Researcher: The target is bacterial aspartate 1-decarboxylase, which makes beta-alanine, and the design is a 68-residue minibinder.

Target sequence: MKRMILKSLIHGAVVKEANIDYVGSITIDEELMEKSGLSENETVFVVDRSNGNRIYTYVIKGDRGSGMIAMNGAAAHRVKEGDVIDIMAFVLSEGQINPLAIEVNDSNGFLRNIDSDRL

Starting binder: DEIRRVIEEKFPFLSEEDKRLLAELYHELLRNGIVTEPKAFEMMVKQILNQGGDVQHVKSKVEMLVSM

Folding the sequences together gives this model.
Amino acid sequence: MKRMILKSLIHGAVVKEANIDYVGSITIDEELMEKSGLSENETVFVVDRSNGNRIYTYVIKGDRGSGMIAMNGAAAHRVKEGDVIDIMAFVLSEGQINPLAIEVNDSNGFLRNIDSDRL
Amino acid sequence: DEIRRVIEEKFPFLSEEDKRLLAELYHELLRNGIVTEPKAFEMMVKQILNQGGDVQHVKSKVEMLVSM
Repeated sequence: MKRMILKSLIHGAVVKEANIDYVGSITIDEELMEKSGLSENETVFVVDRSNGNRIYTYVIKGDRGSGMIAMNGAAAHRVKEGDVIDIMAFVLSEGQINPLAIEVNDSNGFLRNIDSDRL
Repeated sequence: DEIRRVIEEKFPFLSEEDKRLLAELYHELLRNGIVTEPKAFEMMVKQILNQGGDVQHVKSKVEMLVSM
């Protein structure tokens, strides 16, 4: 039986920009995309630790090493600049997988991989 | 209904039953504040179908998202 399984996690990212004048999406630093296994246009679930909001959107590539995390479009009404968020991607899979889960610092710099048994 | 127009345009090959279910699922996500516009839902459906899933898998994903 195929199930939606956690594939990617970026834990503790800080929203750097929120721009309502754009198509609904999330911009993510390309380095963080690579470390967490995210691709451009991949769909992600965003949980906002600051206000409890949860949104589903898709990824746009941001400049490598910039620390950019931007909420674009109407999503910017729900997830604001300065908020701390978790970004998750799921995949349809018949088996268990080891997610690529990472932790980031206050500047969205890569800190460490998160072991799957701590999730 | 904007989502019905998007579904007809982007997924014309689906049955009428599946199209109705997709519209209901979108409105559930909208009610829960999980999506803010049809594009995010369109991308979700496309991703699941491209992975060999079907509309029942979309339903299961929506149920998971709402419960988290």

What is the site like?

Modeller: It is mostly strands, carrying the target's hydrophobic Met4, Phe45, Tyr56, Met88, Phe90 and Leu92 alongside polar Asn41, Thr43 and Arg54. Helical Ala74, Ala75 and Arg78 also contribute. The binder meets it with a loop and its third and fourth helices. All structures and binding effects here are computed, so they may be mistaken.

Researcher: What does p.Ile34Gln/p.Val66Ser do to the binder?

Modeller: Loop residue Ile34 rests against target Arg54 and pairs backbones with target Tyr56, while Val66, in helix four, hydrogen-bonds to Arg54 through its backbone. The candidate shows a large predicted loss, with no reliable placement. Both side chains turn polar, which may unsettle those backbone bonds, but either change could be responsible.

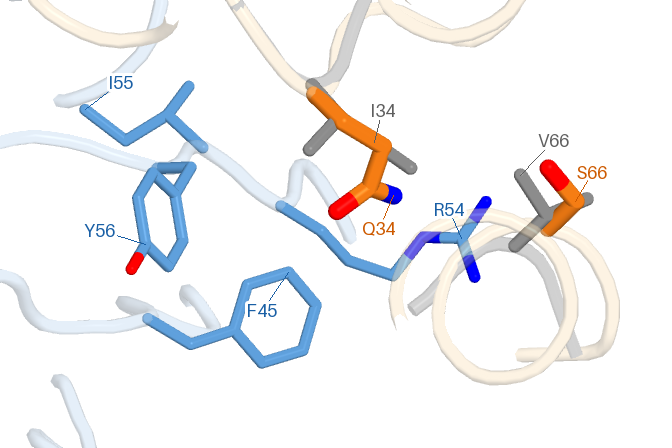
p.Ile34Gln/p.Val66Ser is overlaid on the parent's pose near target Arg54 and Tyr56, with old side chains gray, new ones orange and target residues blue. Only one of the repeated predictions is pictured each time, with dashes for its possible hydrogen bonds; the text counts only contacts that most of the models share.

Researcher: And p.Gln51Lys/p.Gly52Ser?

Modeller: Gln51, in helix three, lies against target Leu92 and hydrogen-bonds to its backbone; Gly52, in the following loop, grazes target Lys2. Predicted affinity decreases sharply, and the complex is uncertain. Lysine may be repelled by Lys2, or the turn may need glycine's flexibility.

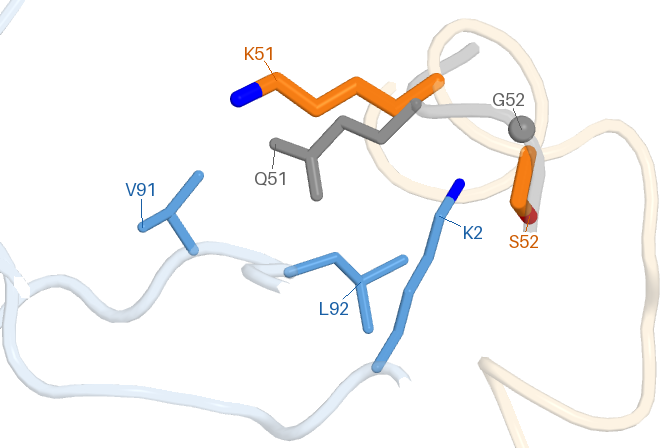
p.Gln51Lys/p.Gly52Ser is shown near target Lys2, Val91 and Leu92.

Researcher: What about p.Ala40Gly?

Modeller: Ala40, in helix three, only brushes target Tyr56 and Thr57. The candidate is a much poorer predicted binder and finds no dependable position. Glycine removes a methyl group and tends to destabilize helices, which may matter more than the light contact.

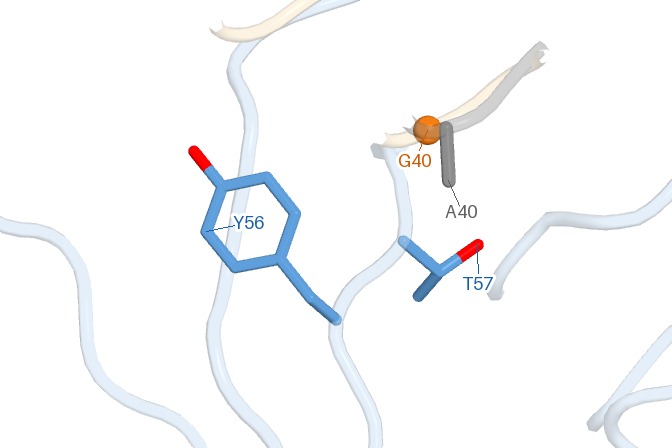
p.Ala40Gly is overlaid on the parent's pose beside target Tyr56 and Thr57.

Researcher: How does p.Met44Gln/p.Leu65Trp fare?

Modeller: Met44, in helix three, leans on target Tyr56. Leu65, in helix four, covers target Phe45 and Tyr56, its backbone bonding to target Arg54. By the model, this candidate is far less likely to bind, and its placement is unresolved. Tryptophan may be too bulky, though the glutamine could contribute.

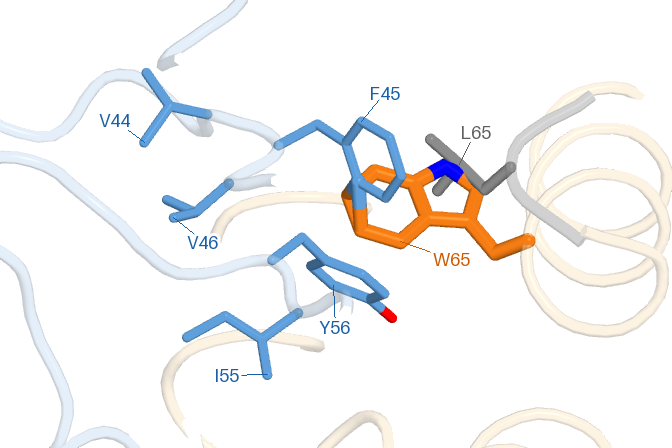
p.Leu65Trp is shown with target Phe45, Ile55 and Tyr56.

Researcher: What happens with p.Met43Ser/p.Gln47Met, both in helix three?

Modeller: Met43 sits against target Asn41 and Tyr58, and Gln47 hydrogen-bonds to the side chain and backbone of target Thr43. The result is a predicted loss. Both replacements merely skim Thr43. Contacts appear elsewhere, but apparently cannot make up for the lost packing and hydrogen bonds.

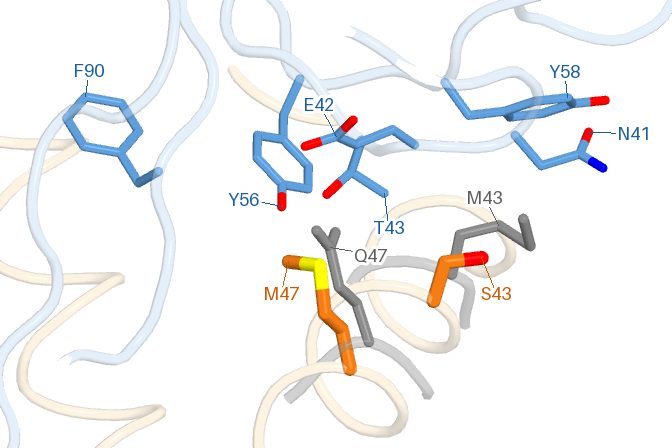
p.Met43Ser/p.Gln47Met is shown with target Asn41, Thr43 and Tyr58.

Researcher: And p.Ile34Met/p.Met44Phe?

Modeller: Ile34 contacts target Arg54 and Tyr56, and Met44 also touches Tyr56. Predicted affinity decreases greatly. Met34 keeps the loop's contacts and Phe44 additionally reaches target Thr43, but binder Lys61 leaves Tyr56 and Val66 loses its bond to Arg54. The new ring may displace helix four, although its effect is not isolated.

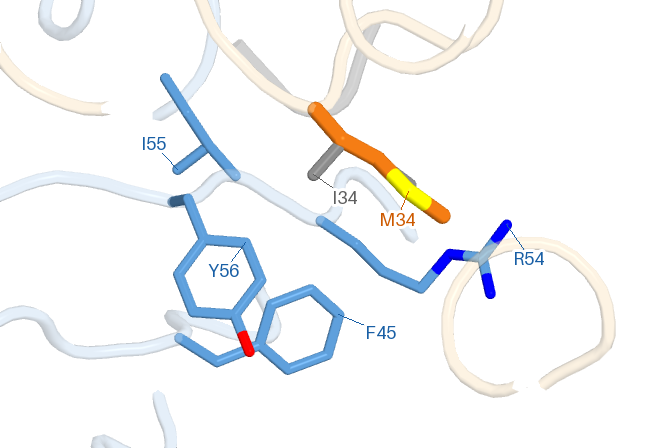
p.Ile34Met is shown among target Phe45, Arg54, Ile55 and Tyr56.

Researcher: What does p.Ala40Arg/p.Ser67Asp do?

Modeller: Ala40 lies just within reach of target Tyr56 and Thr57, and Ser67, in helix four, grazes target Arg54. There is a large predicted loss, with no trustworthy complex. Arginine may not fit in alanine's space, but the aspartate's role is unknown.

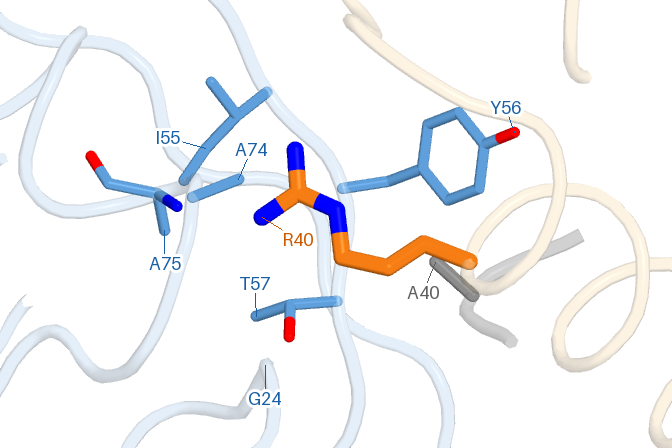
p.Ala40Arg is shown near target Tyr56, Thr57 and Ala74.

Researcher: How about p.Met44Phe/p.Val66Ala?

Modeller: Met44 touches target Tyr56, and Val66's backbone bonds to target Arg54. This is a poorer predicted binder. Phe44 stays against Tyr56, while Ala66 loses steady contact and binder Met68 takes up a backbone bond to Arg54. Binder Lys61 loses its hydrogen bond to Tyr56 in both Phe44 candidates, suggesting that the ring disturbs its neighbours.

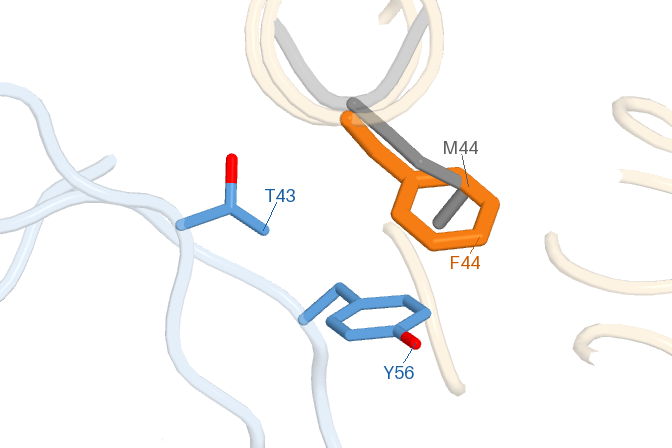
p.Met44Phe is shown beside target Thr43 and Tyr56.

Researcher: What about p.Leu30Lys/p.Asn50Ser?

Modeller: Neither Leu30, in helix two, nor Asn50, in helix three, touches the target consistently. The candidate is much less likely to bind, by the model, and cannot be placed reliably. Interface contacts do not explain this; perhaps the binder's own fold suffers.

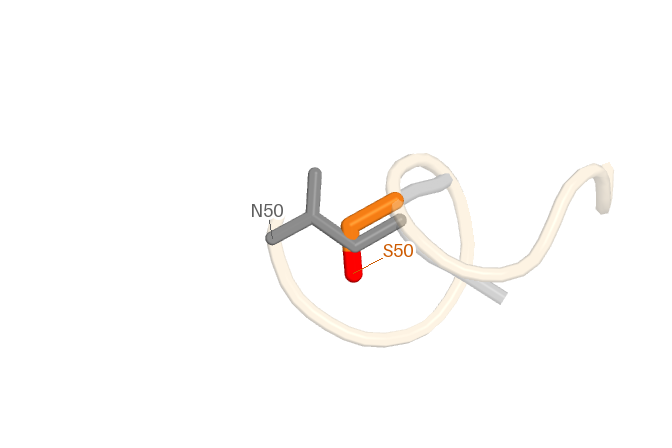
p.Asn50Ser is overlaid on the parent's pose, with no target residue close enough to draw.

Researcher: And p.Pro38Asp/p.Met64Tyr?

Modeller: Pro38, early in helix three, has no lasting target contact. Met64, in helix four, lies against target Met4 and Phe90. This gives a predicted gain and becomes the parent sequence. Tyr64 keeps only Phe90, and Asp38 stays clear of the target. Binder Ala40 settles against target Tyr56, and Gln51 adds a backbone bond to target Lys2. Aromatic packing may help, as may aspartate stabilizing the helix's start; the two cannot be separated.

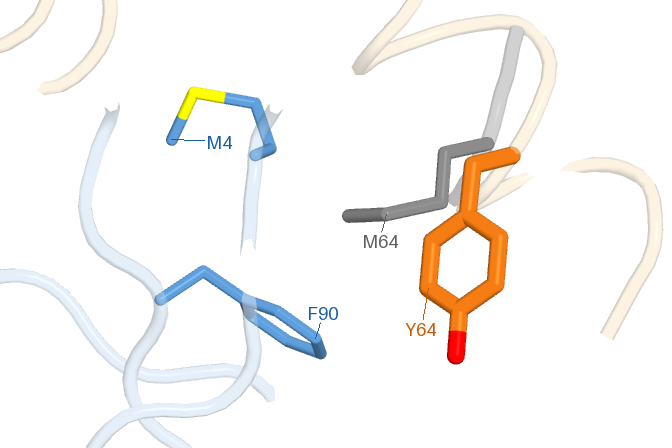
p.Met64Tyr is shown with target Met4 and Phe90.

Researcher: What does p.Met68Ile do?

Modeller: Met68, at the binder's tail, spans target Phe45 and Met88. Predicted affinity decreases. Ile68 retains Phe45 but loses Met88, probably because the shorter, branched side chain lacks methionine's reach.

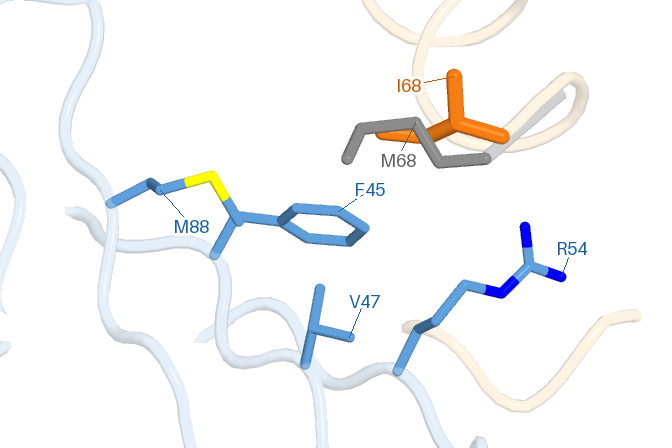
p.Met68Ile is shown near target Phe45 and Met88.

Researcher: How does p.Gln47His fare?

Modeller: In this parent, Gln47 hydrogen-bonds to target Thr43 and the backbone of target Phe90. The candidate is a much better predicted binder and becomes the parent sequence. His47 bonds to the backbone of target Asn41 instead. The binder's loop shifts too: Asn32 bonds to target Arg54, Ile34 trades target Tyr56 for Phe45 and Ile55, and Thr36 leaves target Ala74. Histidine may offer a better-placed polar anchor, though the rearrangement clouds the cause.

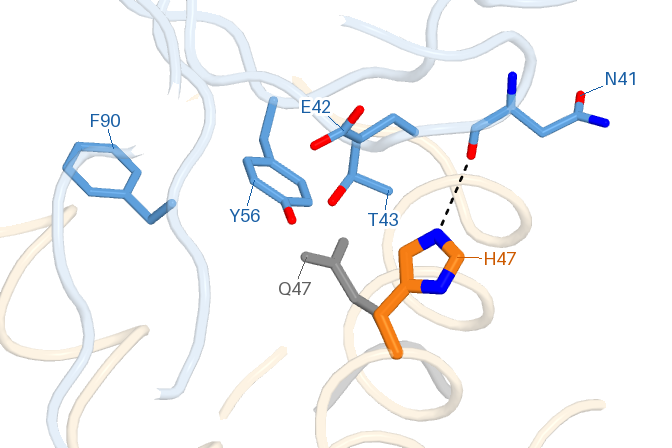
p.Gln47His is shown with target Asn41, Thr43 and Phe90.

Researcher: What about p.Lys39Arg?

Modeller: Lys39, in helix three, lies along target Tyr58. The change brings a large predicted loss. Arg39 still touches Tyr58, but binder Ile34 returns to target Tyr56, while binder Asn32 and Val35 lose backbone bonds to target Arg54. The broader charged group may disturb the loop, but these contacts hardly explain so large an effect.

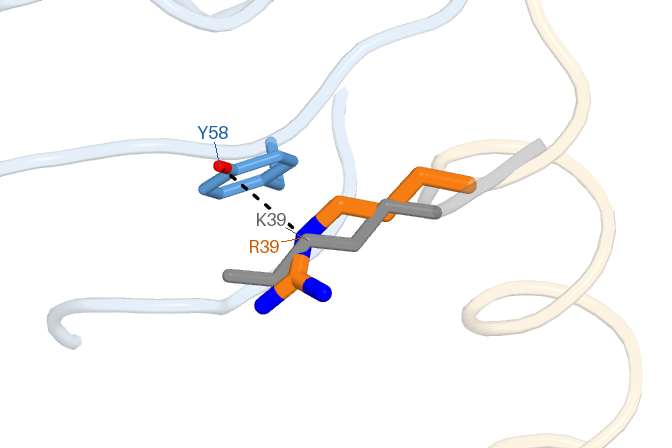
p.Lys39Arg is shown beside target Tyr58.

Researcher: And p.Met43Phe?

Modeller: Met43 nestles against target Asn41 and Tyr58. Predicted affinity decreases steeply, and no convincing arrangement emerges. A rigid ring probably cannot fit where flexible methionine does. Together with the serine candidate, this suggests a need for both reach and flexibility.

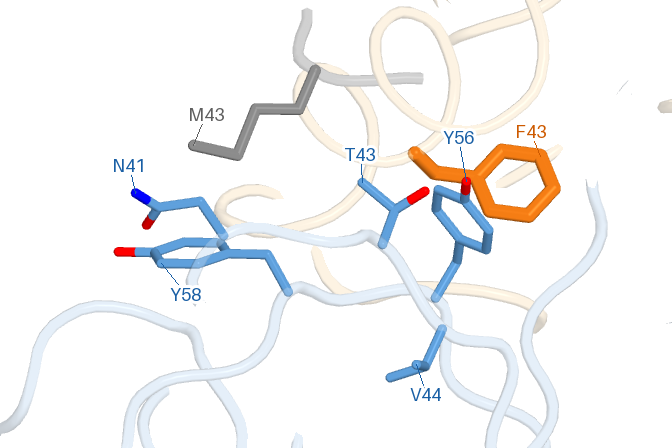
p.Met43Phe is overlaid on the parent's pose near target Asn41 and Tyr58.

Researcher: What happens with p.Val35Trp/p.Gln51Tyr?

Modeller: Loop residue Val35 pairs backbones with target Arg54 and Tyr56 and tucks against target Ile55, Ala74, Ala75 and Arg78. Gln51 bonds to target Lys2 and Leu92. The model makes this candidate far less likely to bind and leaves its position uncertain. Tryptophan may overfill valine's niche, and tyrosine may break the bond to Leu92.

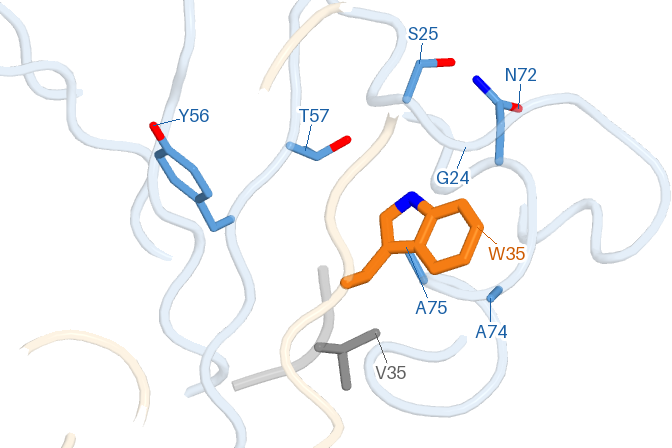
p.Val35Trp is shown near target Tyr56, Ala74 and Ala75.

Researcher: How about p.His47Glu/p.Lys61Phe?

Modeller: His47 bonds to the backbone of target Asn41. Lys61, in helix four, lies against target Met4 and Tyr56, hydrogen-bonding to the latter. Predicted affinity increases, making this the parent sequence. Glu47 bonds to the side chain and backbone of target Thr43, and Phe61 contacts target Met4, Tyr56 and Phe90. Binder Ile34 pairs with Tyr56 again. A ring plausibly suits this hydrophobic patch better than a charge, but the credit may be shared.

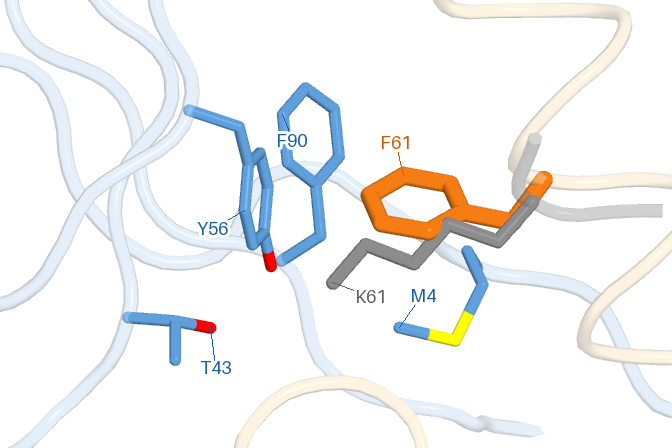
p.Lys61Phe is shown among target Met4, Tyr56 and Phe90.

Researcher: What does p.Met44Lys do?

Modeller: Met44 still rests on target Tyr56. Predicted affinity is essentially unchanged, so the parent stays. Lys44 keeps that contact and adds a bond to the backbone of target Phe90, while binder Ile34 moves from Tyr56 toward target Phe45 and Ile55. Lysine's long carbon chain seems to stand in for methionine.

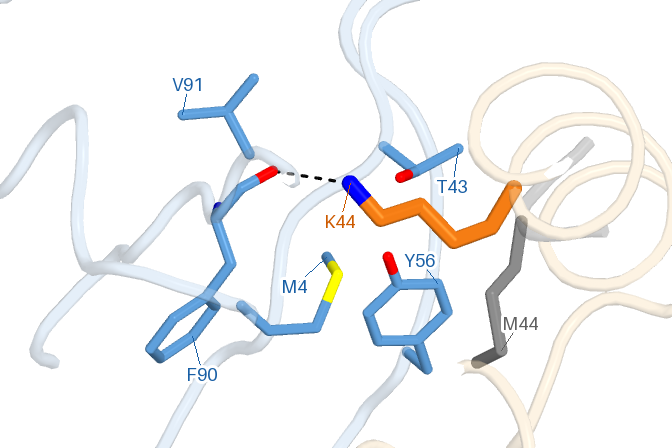
p.Met44Lys is shown with target Tyr56 and Phe90.

Researcher: And p.Ile34Gln/p.Phe61Gln?

Modeller: Ile34 touches target Arg54 and Tyr56, pairing backbones with the latter, and Phe61 covers target Met4, Tyr56 and Phe90. The candidate is a far poorer predicted binder. Gln34 keeps the backbone bond but loses its packing, and Gln61 no longer reaches Tyr56. Leaving that ring less covered is a likely cost, though neither change is isolated.

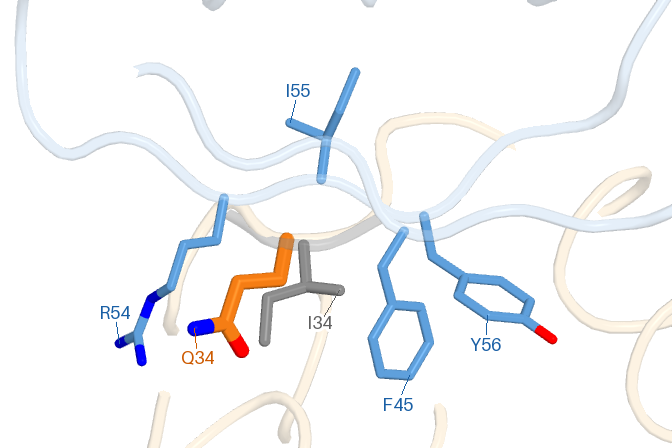
p.Ile34Gln is shown beside target Arg54 and Tyr56.

Researcher: Which design is best overall?

Modeller: The one carrying p.Pro38Asp/p.Gln47Glu/p.Lys61Phe/p.Met64Tyr. It shows a large predicted gain over the start, with a confidently modelled interface.

Final binder: DEIRRVIEEKFPFLSEEDKRLLAELYHELLRNGIVTEDKAFEMMVKEILNQGGDVQHVKSFVEYLVSM

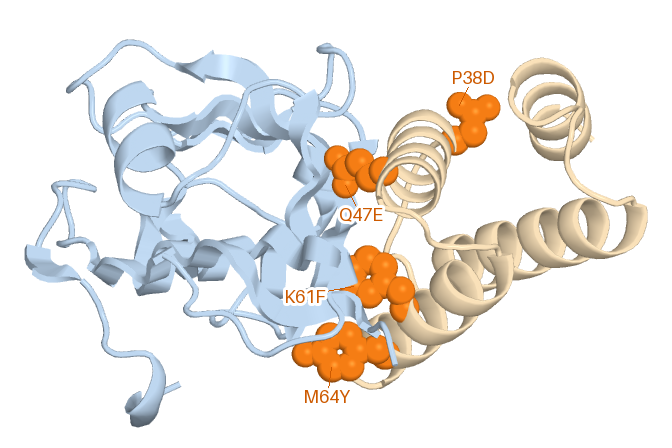
The final complex shows the target in pale blue, the binder in pale orange and side chains differing from the start as orange spheres.

Researcher: So what does this target want from a binder?

Modeller: The predictions favor hydrophobic cover for its strands. Binder Phe61 and Tyr64 present rings to target Phe90, Leu65 covers target Phe45 and Tyr56, and Met68 reaches target Met88. Tyr56 also draws on binder Ile34, small Ala40 and a long, flexible side chain at 44, either methionine or lysine. Binder Met43 suits target Asn41 and Tyr58.

Beside that patch, they favor hydrogen bonds: histidine or glutamate at binder position 47 for target Asn41 or Thr43, Gln51 for target Leu92, and binder backbone along target Arg54 and Tyr56.

Judged singly, the changes to avoid are glycine at binder position 40, phenylalanine at 43, arginine at 39 and isoleucine at 68. Paired changes argue less firmly against glutamine at 34 and bulky rings at 35, 44 and 65. The predictions favor side chains that fit the available space, and an extra contact alone does not ensure a gain.